Biochemist: The target is ribonuclease 3 from Bacilli, an enzyme that cuts double-stranded RNA.

Target sequence: MNDLHAKLLEDFGINFSDLTLLETAFTHTSYANEHRLLKISHNERLEFLGDAVLQLMISKYLYQKYPDRPEGEMSKLRSTFVREESLAGFARACGFDAFIRLGKGEEKSGGRNRDTILGDAFEAFLGALLLDKGEKAVEQFLYQVMIPRLEKGNFERVTDYKTALQEILQVNGEIAISYQVISESGPAHDKIFEVEVSADQRVIGRGSGRSKKLAEQAAAQNAVETRG

Starting 88-residue minibinder: SPSPPAEELFFPLEGIFLEQMKEMAEEDPGAKAVRRELNRRLADATDEQRPRIILDAIAKLSDANRARLRQDPRFRTFLLILKARAAQ

Predicted complex (target, then binder):
Amino acid sequence: MNDLHAKLLEDFGINFSDLTLLETAFTHTSYANEHRLLKISHNERLEFLGDAVLQLMISKYLYQKYPDRPEGEMSKLRSTFVREESLAGFARACGFDAFIRLGKGEEKSGGRNRDTILGDAFEAFLGALLLDKGEKAVEQFLYQVMIPRLEKGNFERVTDYKTALQEILQVNGEIAISYQVISESGPAHDKIFEVEVSADQRVIGRGSGRSKKLAEQAAAQNAVETRG
Amino acid sequence: SPSPPAEELFFPLEGIFLEQMKEMAEEDPGAKAVRRELNRRLADATDEQRPRIILDAIAKLSDANRARLRQDPRFRTFLLILKARAAQ
Repeated sequence: MNDLHAKLLEDFGINFSDLTLLETAFTHTSYANEHRLLKISHNERLEFLGDAVLQLMISKYLYQKYPDRPEGEMSKLRSTFVREESLAGFARACGFDAFIRLGKGEEKSGGRNRDTILGDAFEAFLGALLLDKGEKAVEQFLYQVMIPRLEKGNFERVTDYKTALQEILQVNGEIAISYQVISESGPAHDKIFEVEVSADQRVIGRGSGRSKKLAEQAAAQNAVETRG
Repeated sequence: SPSPPAEELFFPLEGIFLEQMKEMAEEDPGAKAVRRELNRRLADATDEQRPRIILDAIAKLSDANRARLRQDPRFRTFLLILKARAAQ
């Protein structure tokens, strides 16, 4: 456990508090069965909890990343993220495989490299992290470990450039940020809005979209990106 | 209705940055040292402390590594947000 605690701190910036809980998350039933006199808890209840928090966080991520995609496509994408083979891959990438406690028979049969065991340990870790540090810590961990590996450099998922622009511009005080529709074109069923965003009456960005709200976000995105 | 909280923007950008740091650390011992200290400081950081801690880490990177990061528009947007939050 001391090596795993150090690894979590050094690799992921996680200072895990309850080391017994952490140990439980990495304890397979085969180990607990071989040590019955010690009454060691195994990871299956933590896996149950971890599955729920994983589903929530990935669903939230996909909702934000794909604002224009139907639920069916998001459900399909979610299943590819959270299936056993994917989770086992993330467990290996995190180096978690080395810390799983297995019974001697399970070890000899190759359990340390088995996708079911690795995927379950990854979810059990998320359950333990949720209990030890809360939902935000799980979300931060998942954004570090899973999400960049699944993205291909696409940044269009950012859904609130208006808030980002406000934070960026108001660092030293109040700045008046306003959005104005400057044109509206196309047939009634397929309108395109063009919006300008201004800071203290100076135009700083423009964008277009199929609704005023989408055009405002595009204008804010343009303003943010041209400042970098 | 109001836009979602800024954390929806910050945490994905932070995750991308931390993965970039990991990739640099695999190639560059100087980046490895910076990443190790960054993670140590983040471990007990509040959300309010994170932007300053990350900016300090970026400042400790070599000029070459910072130039590599600046090629990515996601990093450039993140840097602007970090500076804005650290000033609060």

Where is the site?

Structural biologist: It spans several helices and adjoining loops. All structures and binding changes here come from computer prediction rather than experiment.

Biochemist: In the binder's helix 5, Arg74 rests against target Phe155. What does Arg74Asn do to binding?

Structural biologist: Essentially nothing, as modelled. Asn74 hydrogen-bonds to target Thr159, but lost helix 1 contacts may offset that. The start remains the working design, which only a better candidate replaces.

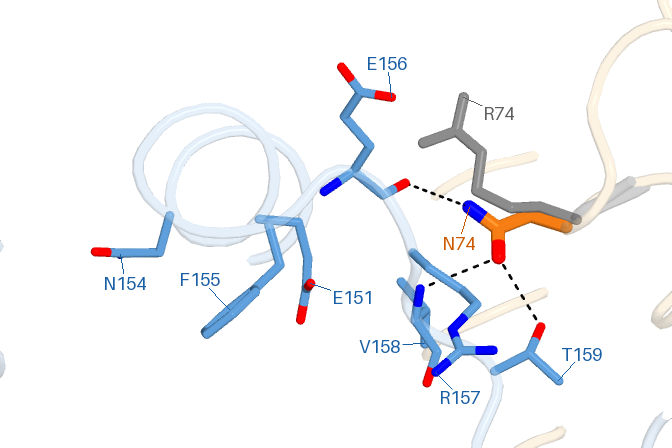
Arg74Asn near target Phe155 and Thr159, with the old side chain gray, the new orange and target residues blue. Throughout, dashed lines are the polar contacts of just the one model drawn; only those that persist from model to model count as bonds in the text.

Biochemist: Binder Asp44 hydrogen-bonds to target Asn15, and binder Arg85 pairs with target Glu167. Is Asp44Thr with Arg85Tyr beneficial, detrimental or neutral?

Structural biologist: Detrimental, by prediction. This candidate cannot be placed reliably, so neither mutation can be singled out.

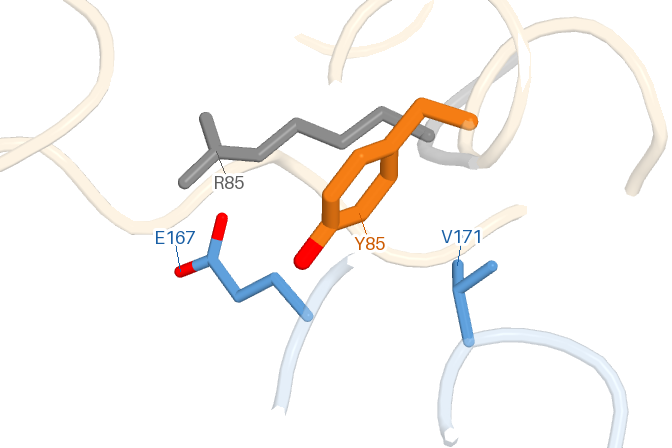
Arg85Tyr near target Glu167 and Val171.

Biochemist: Binder Ser1 has no steady partner, while binder Leu9, in helix 1, meets target Ala164. Does binding rise after Ser1Glu with Leu9His?

Structural biologist: No, predicted binding stays flat. His9 grazes target Glu139, and binder Leu13 reaches target Thr159, perhaps compensating for lost polar contacts.

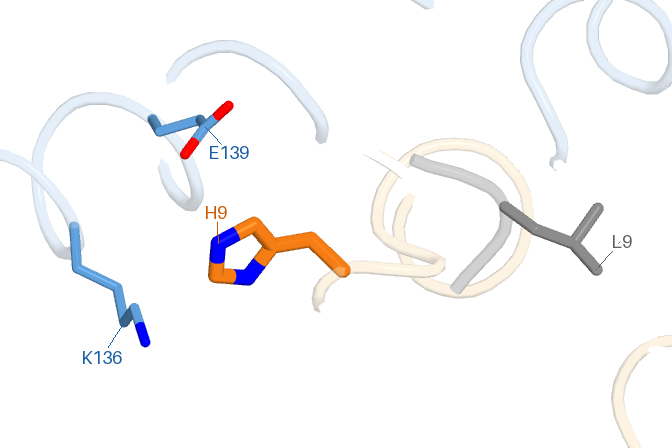
Leu9His near target Lys136 and Glu139, with the old binder overlaid on the new pose.

Biochemist: Binder Ala6 brushes target Thr163 and Glu167. Would Ala6Leu help engagement?

Structural biologist: No, modelled engagement seems unaffected. Leu6 finds no steady partner, so its extra bulk probably goes unused.

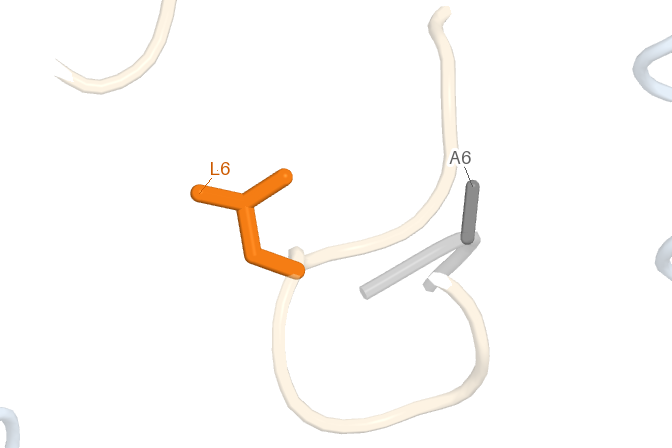
Ala6Leu, with the old binder overlaid on the new pose.

Biochemist: In helix 2, binder Leu42 just reaches target Gly13. Would Leu42His compromise the hold?

Structural biologist: Unlikely; the hold is predicted to tighten, and His42 joins the working design. Its contact remains marginal, leaving the gain unexplained.

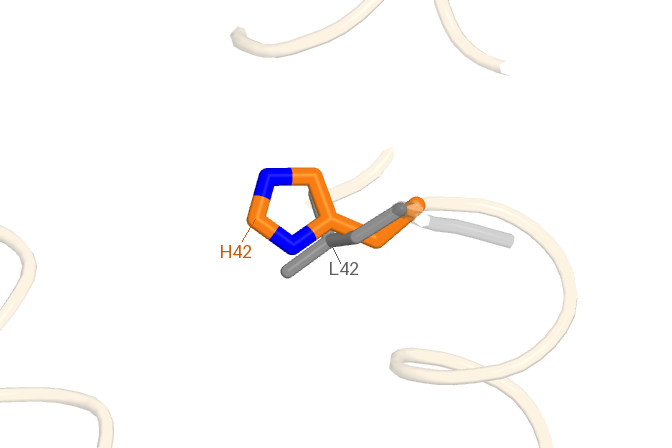
Leu42His in close-up.

Biochemist: Binder Arg35 hydrogen-bonds to target Asp11's backbone, and binder Thr77 lies against target Tyr161 and Val224. Would Arg35Lys with Thr77Ile make a better binder?

Structural biologist: Probably not; the prediction looks worse. Lys35 loses the hydrogen bond, and Ile77 trades target Val224 for Thr159. Either could be responsible.

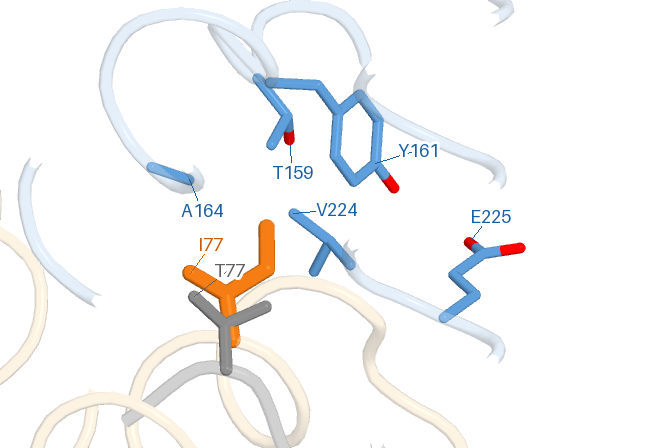
Thr77Ile near target Thr159, Tyr161 and Val224.

Biochemist: In helix 1, binder Leu18 leans on target Gln144. How does Leu18Arg affect binding?

Structural biologist: It impairs predicted binding. Arginine keeps the same partner, so the contacts offer no clear reason.

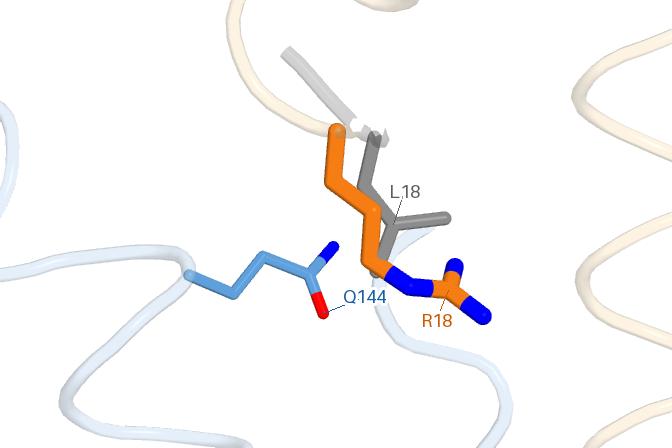
Leu18Arg beside target Gln144.

Biochemist: Binder Pro12, also in helix 1, touches target Tyr143 and Phe155. How would you label Pro12Glu?

Structural biologist: Beneficial, as computed, and it is carried forward. Glu12 still touches target Tyr143, adding a salt bridge to target Lys65 and a hydrogen bond to target Thr159. The carboxylate probably satisfies partners that proline cannot.

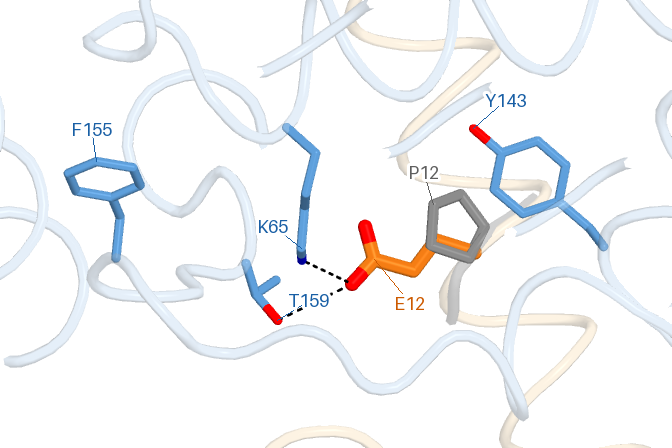
Pro12Glu among target Lys65, Tyr143, Phe155 and Thr159.

Biochemist: Binder Phe11 sits against target Lys136, Glu139, Gln140 and Tyr143, and binder Arg35 still bonds to target Asp11. Does binding rise after Phe11Met with Arg35Phe?

Structural biologist: Yes, predicted binding rises sharply, and both are kept. Met11 covers much the same patch, and Phe35 lies against target Asp11. Binder Glu12 gains a salt bridge to target Arg157, while binder Lys22 leaves the like-charged target Arg149 and meets target Phe12. Better overall seating may explain it, but neither mutation earns sole credit.

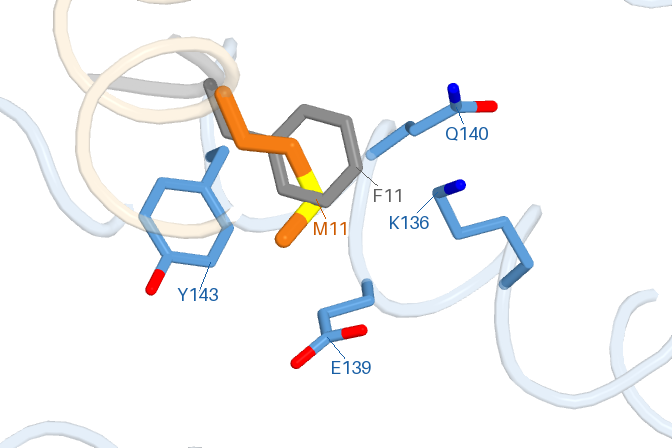
Phe11Met against target Lys136, Glu139, Gln140 and Tyr143.

Biochemist: Binder Glu19 forms a salt bridge with target Arg149. Would you expect Glu19Gln to help?

Structural biologist: No, computed engagement is about the same. Gln19 only skims target Gln144, suggesting the bridge is dispensable.

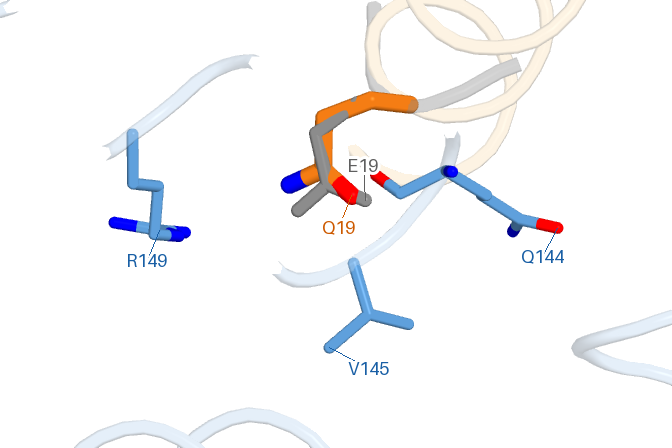
Glu19Gln near target Gln144 and Arg149.

Biochemist: Binder Leu9 nestles against target Thr163 and Ala164. Would Leu9Lys loosen the hold?

Structural biologist: Yes, the prediction says it likely would. Lys9 has no steady contact, and the bridge to target Arg157 disappears. This patch may prefer a nonpolar partner, although the earlier histidine-containing candidate fares no worse than the start.

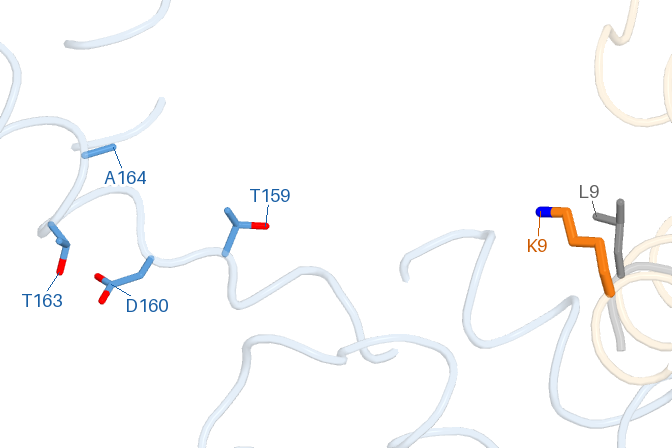
Leu9Lys near target Thr163 and Ala164.

Biochemist: Binder Ile16 touches target Pro148. In helix 2, binder Asn39 hydrogen-bonds to the backbone of target Glu10 and Asp11. Would Ile16Val with Asn39Ile be better?

Structural biologist: Probably not; it is predicted to be far worse. Val16 keeps its contact, but Ile39 only grazes the target. Isoleucine's side chain cannot hydrogen-bond, a plausible cause, though this pair cannot isolate it.

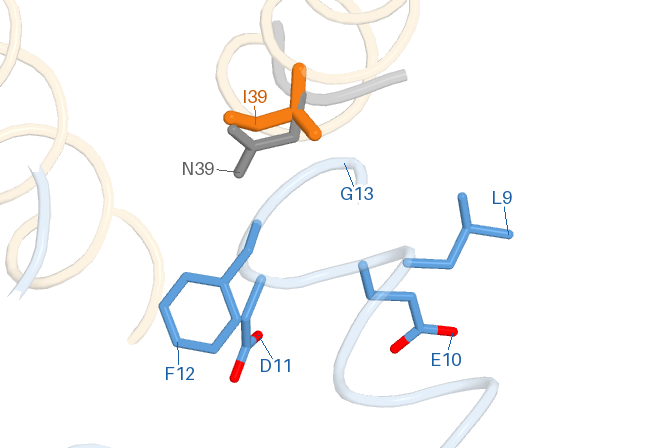
Asn39Ile beside target Leu9 through Gly13.

Biochemist: Binder Asn39 also fits against target Glu10, Phe12 and Gly13. What does Asn39Lys alone do to binding?

Structural biologist: It greatly impairs modelled binding. Lys39 keeps the backbone bond to target Glu10 but loses that to Asp11, and neighbouring packing suffers. This stretch seems to need asparagine's short amide.

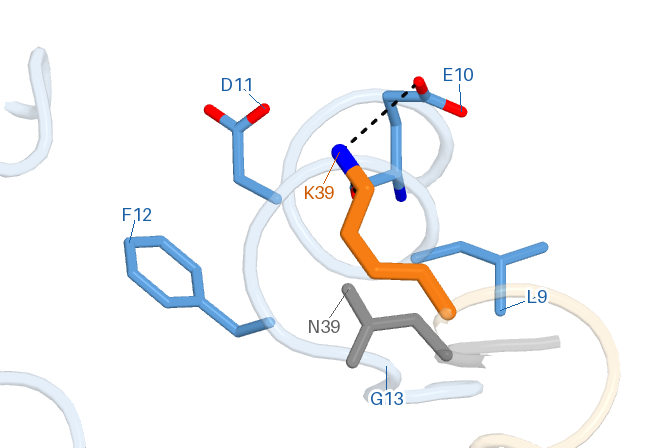
Asn39Lys beside target Leu9 through Gly13.

Biochemist: Binder Lys22 contacts target Asp11 and Phe12. Is Lys22Leu helpful, harmful or neutral?

Structural biologist: Harmful, by prediction. Leu22 retains only target Asp11. Lysine's reach, and its positive charge beside that acid, probably suit the site better.

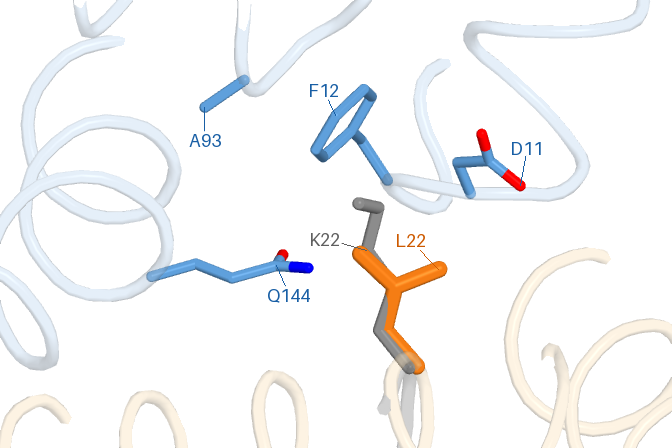
Lys22Leu near target Asp11 and Phe12.

Biochemist: Binder Ala43 lightly touches target Leu9, Gly13 and Asn15, and the binder's terminal Gln88 brushes target Val171. Does binding rise after Ala43His with Gln88Trp?

Structural biologist: No, predicted binding falls steeply. Both press closer to those partners, and His43 hydrogen-bonds to target Asn15. However, binder Asp47 loses its salt bridge to target Lys136, and binder Arg40 leaves target Leu9. Bulk at position 43 may displace its neighbours, though Trp88 could contribute.

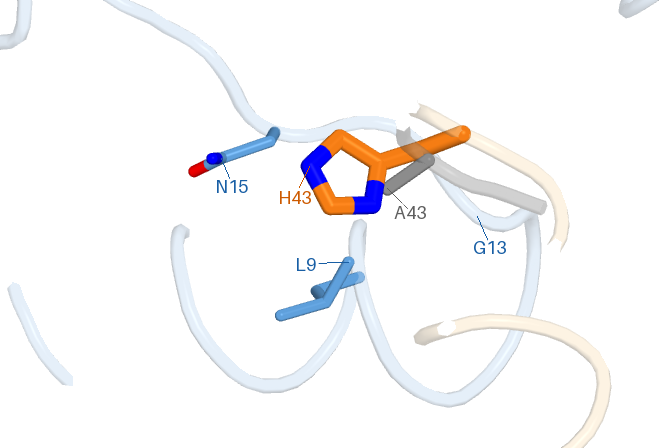
Ala43His against target Leu9, Gly13 and Asn15.

Biochemist: Binder Glu8 rests on target Gln64, and binder His42 grazes target Gly13. Would Glu8Val with His42Leu aid engagement?

Structural biologist: Yes, it is expected to help, and both enter the working design. Val8 contacts target Tyr61 and Gln64, binder Glu12 gains a hydrogen bond to that tyrosine, and the restored Leu42 has no steady partner. Valine against the aromatic ring is a plausible reason, though it is not tested alone.

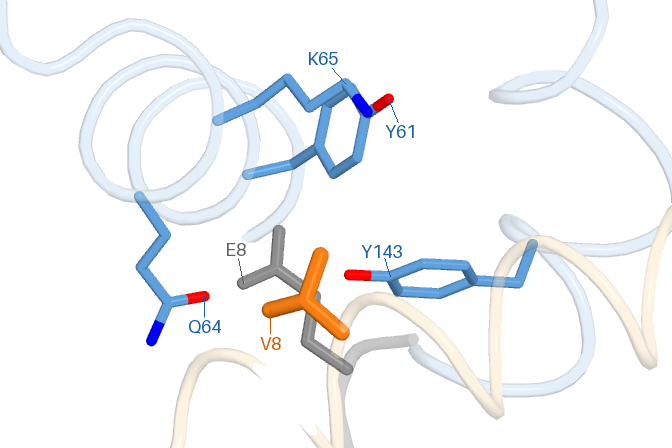
Glu8Val near target Tyr61, Gln64 and Lys65.

Biochemist: In helix 5, binder Ala84 meets target Ile168 and Val171. Would Ala84Arg compromise the hold?

Structural biologist: Unlikely; the modelled hold stays about the same. Arg84 keeps only target Val171, perhaps balanced by binder Arg85 settling against target Glu167.

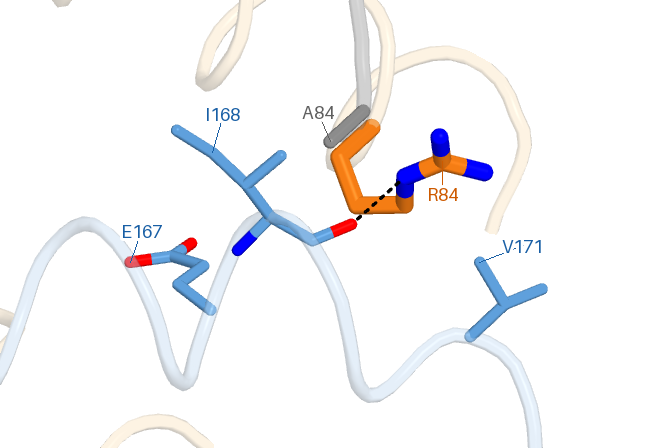
Ala84Arg near target Glu167, Ile168 and Val171.

Biochemist: Binder Ile81 lies against target Ala164 and Ile168. Would Ile81Val improve the binder?

Structural biologist: Probably not; the prediction looks unchanged. The smaller valine still reaches target Ile168, which may suffice.

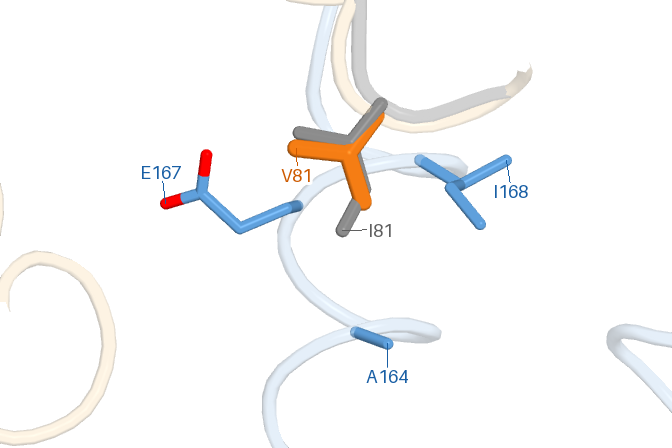
Ile81Val near target Ala164 and Ile168.

Biochemist: Which candidate is best overall?

Structural biologist: The one carrying Glu8Val, Phe11Met, Pro12Glu and Arg35Phe, with Leu42 restored. It ranks far above the start, with a confidently predicted interface.

Its sequence: SPSPPAEVLFMELEGIFLEQMKEMAEEDPGAKAVFRELNRRLADATDEQRPRIILDAIAKLSDANRARLRQDPRFRTFLLILKARAAQ

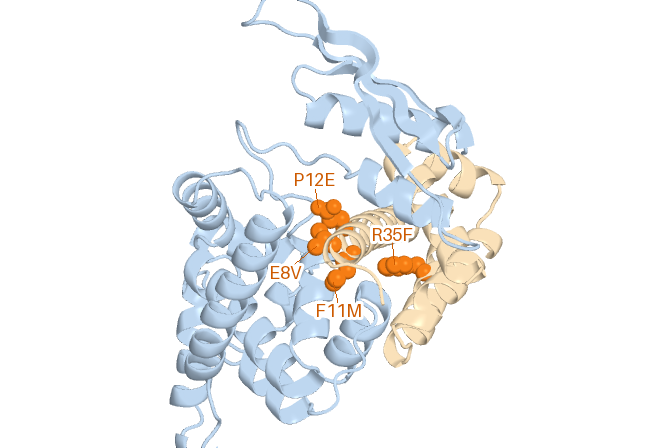
The final complex, with the target pale blue, the binder pale orange and side chains that differ from the start as orange spheres.

Biochemist: What does this target want from a binder?

Structural biologist: In helix 1, the predictions favor nonpolar side chains at binder positions 8, 9, 11 and 18, glutamate at 12 facing target Tyr61, Lys65 and Arg157, and lysine at 22. In helix 2, they favor asparagine at 39 to bond with the target backbone, and phenylalanine at 35 when paired with methionine at 11. Helix 5 covers the hydrophobic surface around target Ile168 and tolerates some variation at binder positions 81 and 84.

They disfavor positive charge at binder positions 9 and 18, leucine at 22, replacing Asn39, and adding bulk at 43 and 88 together.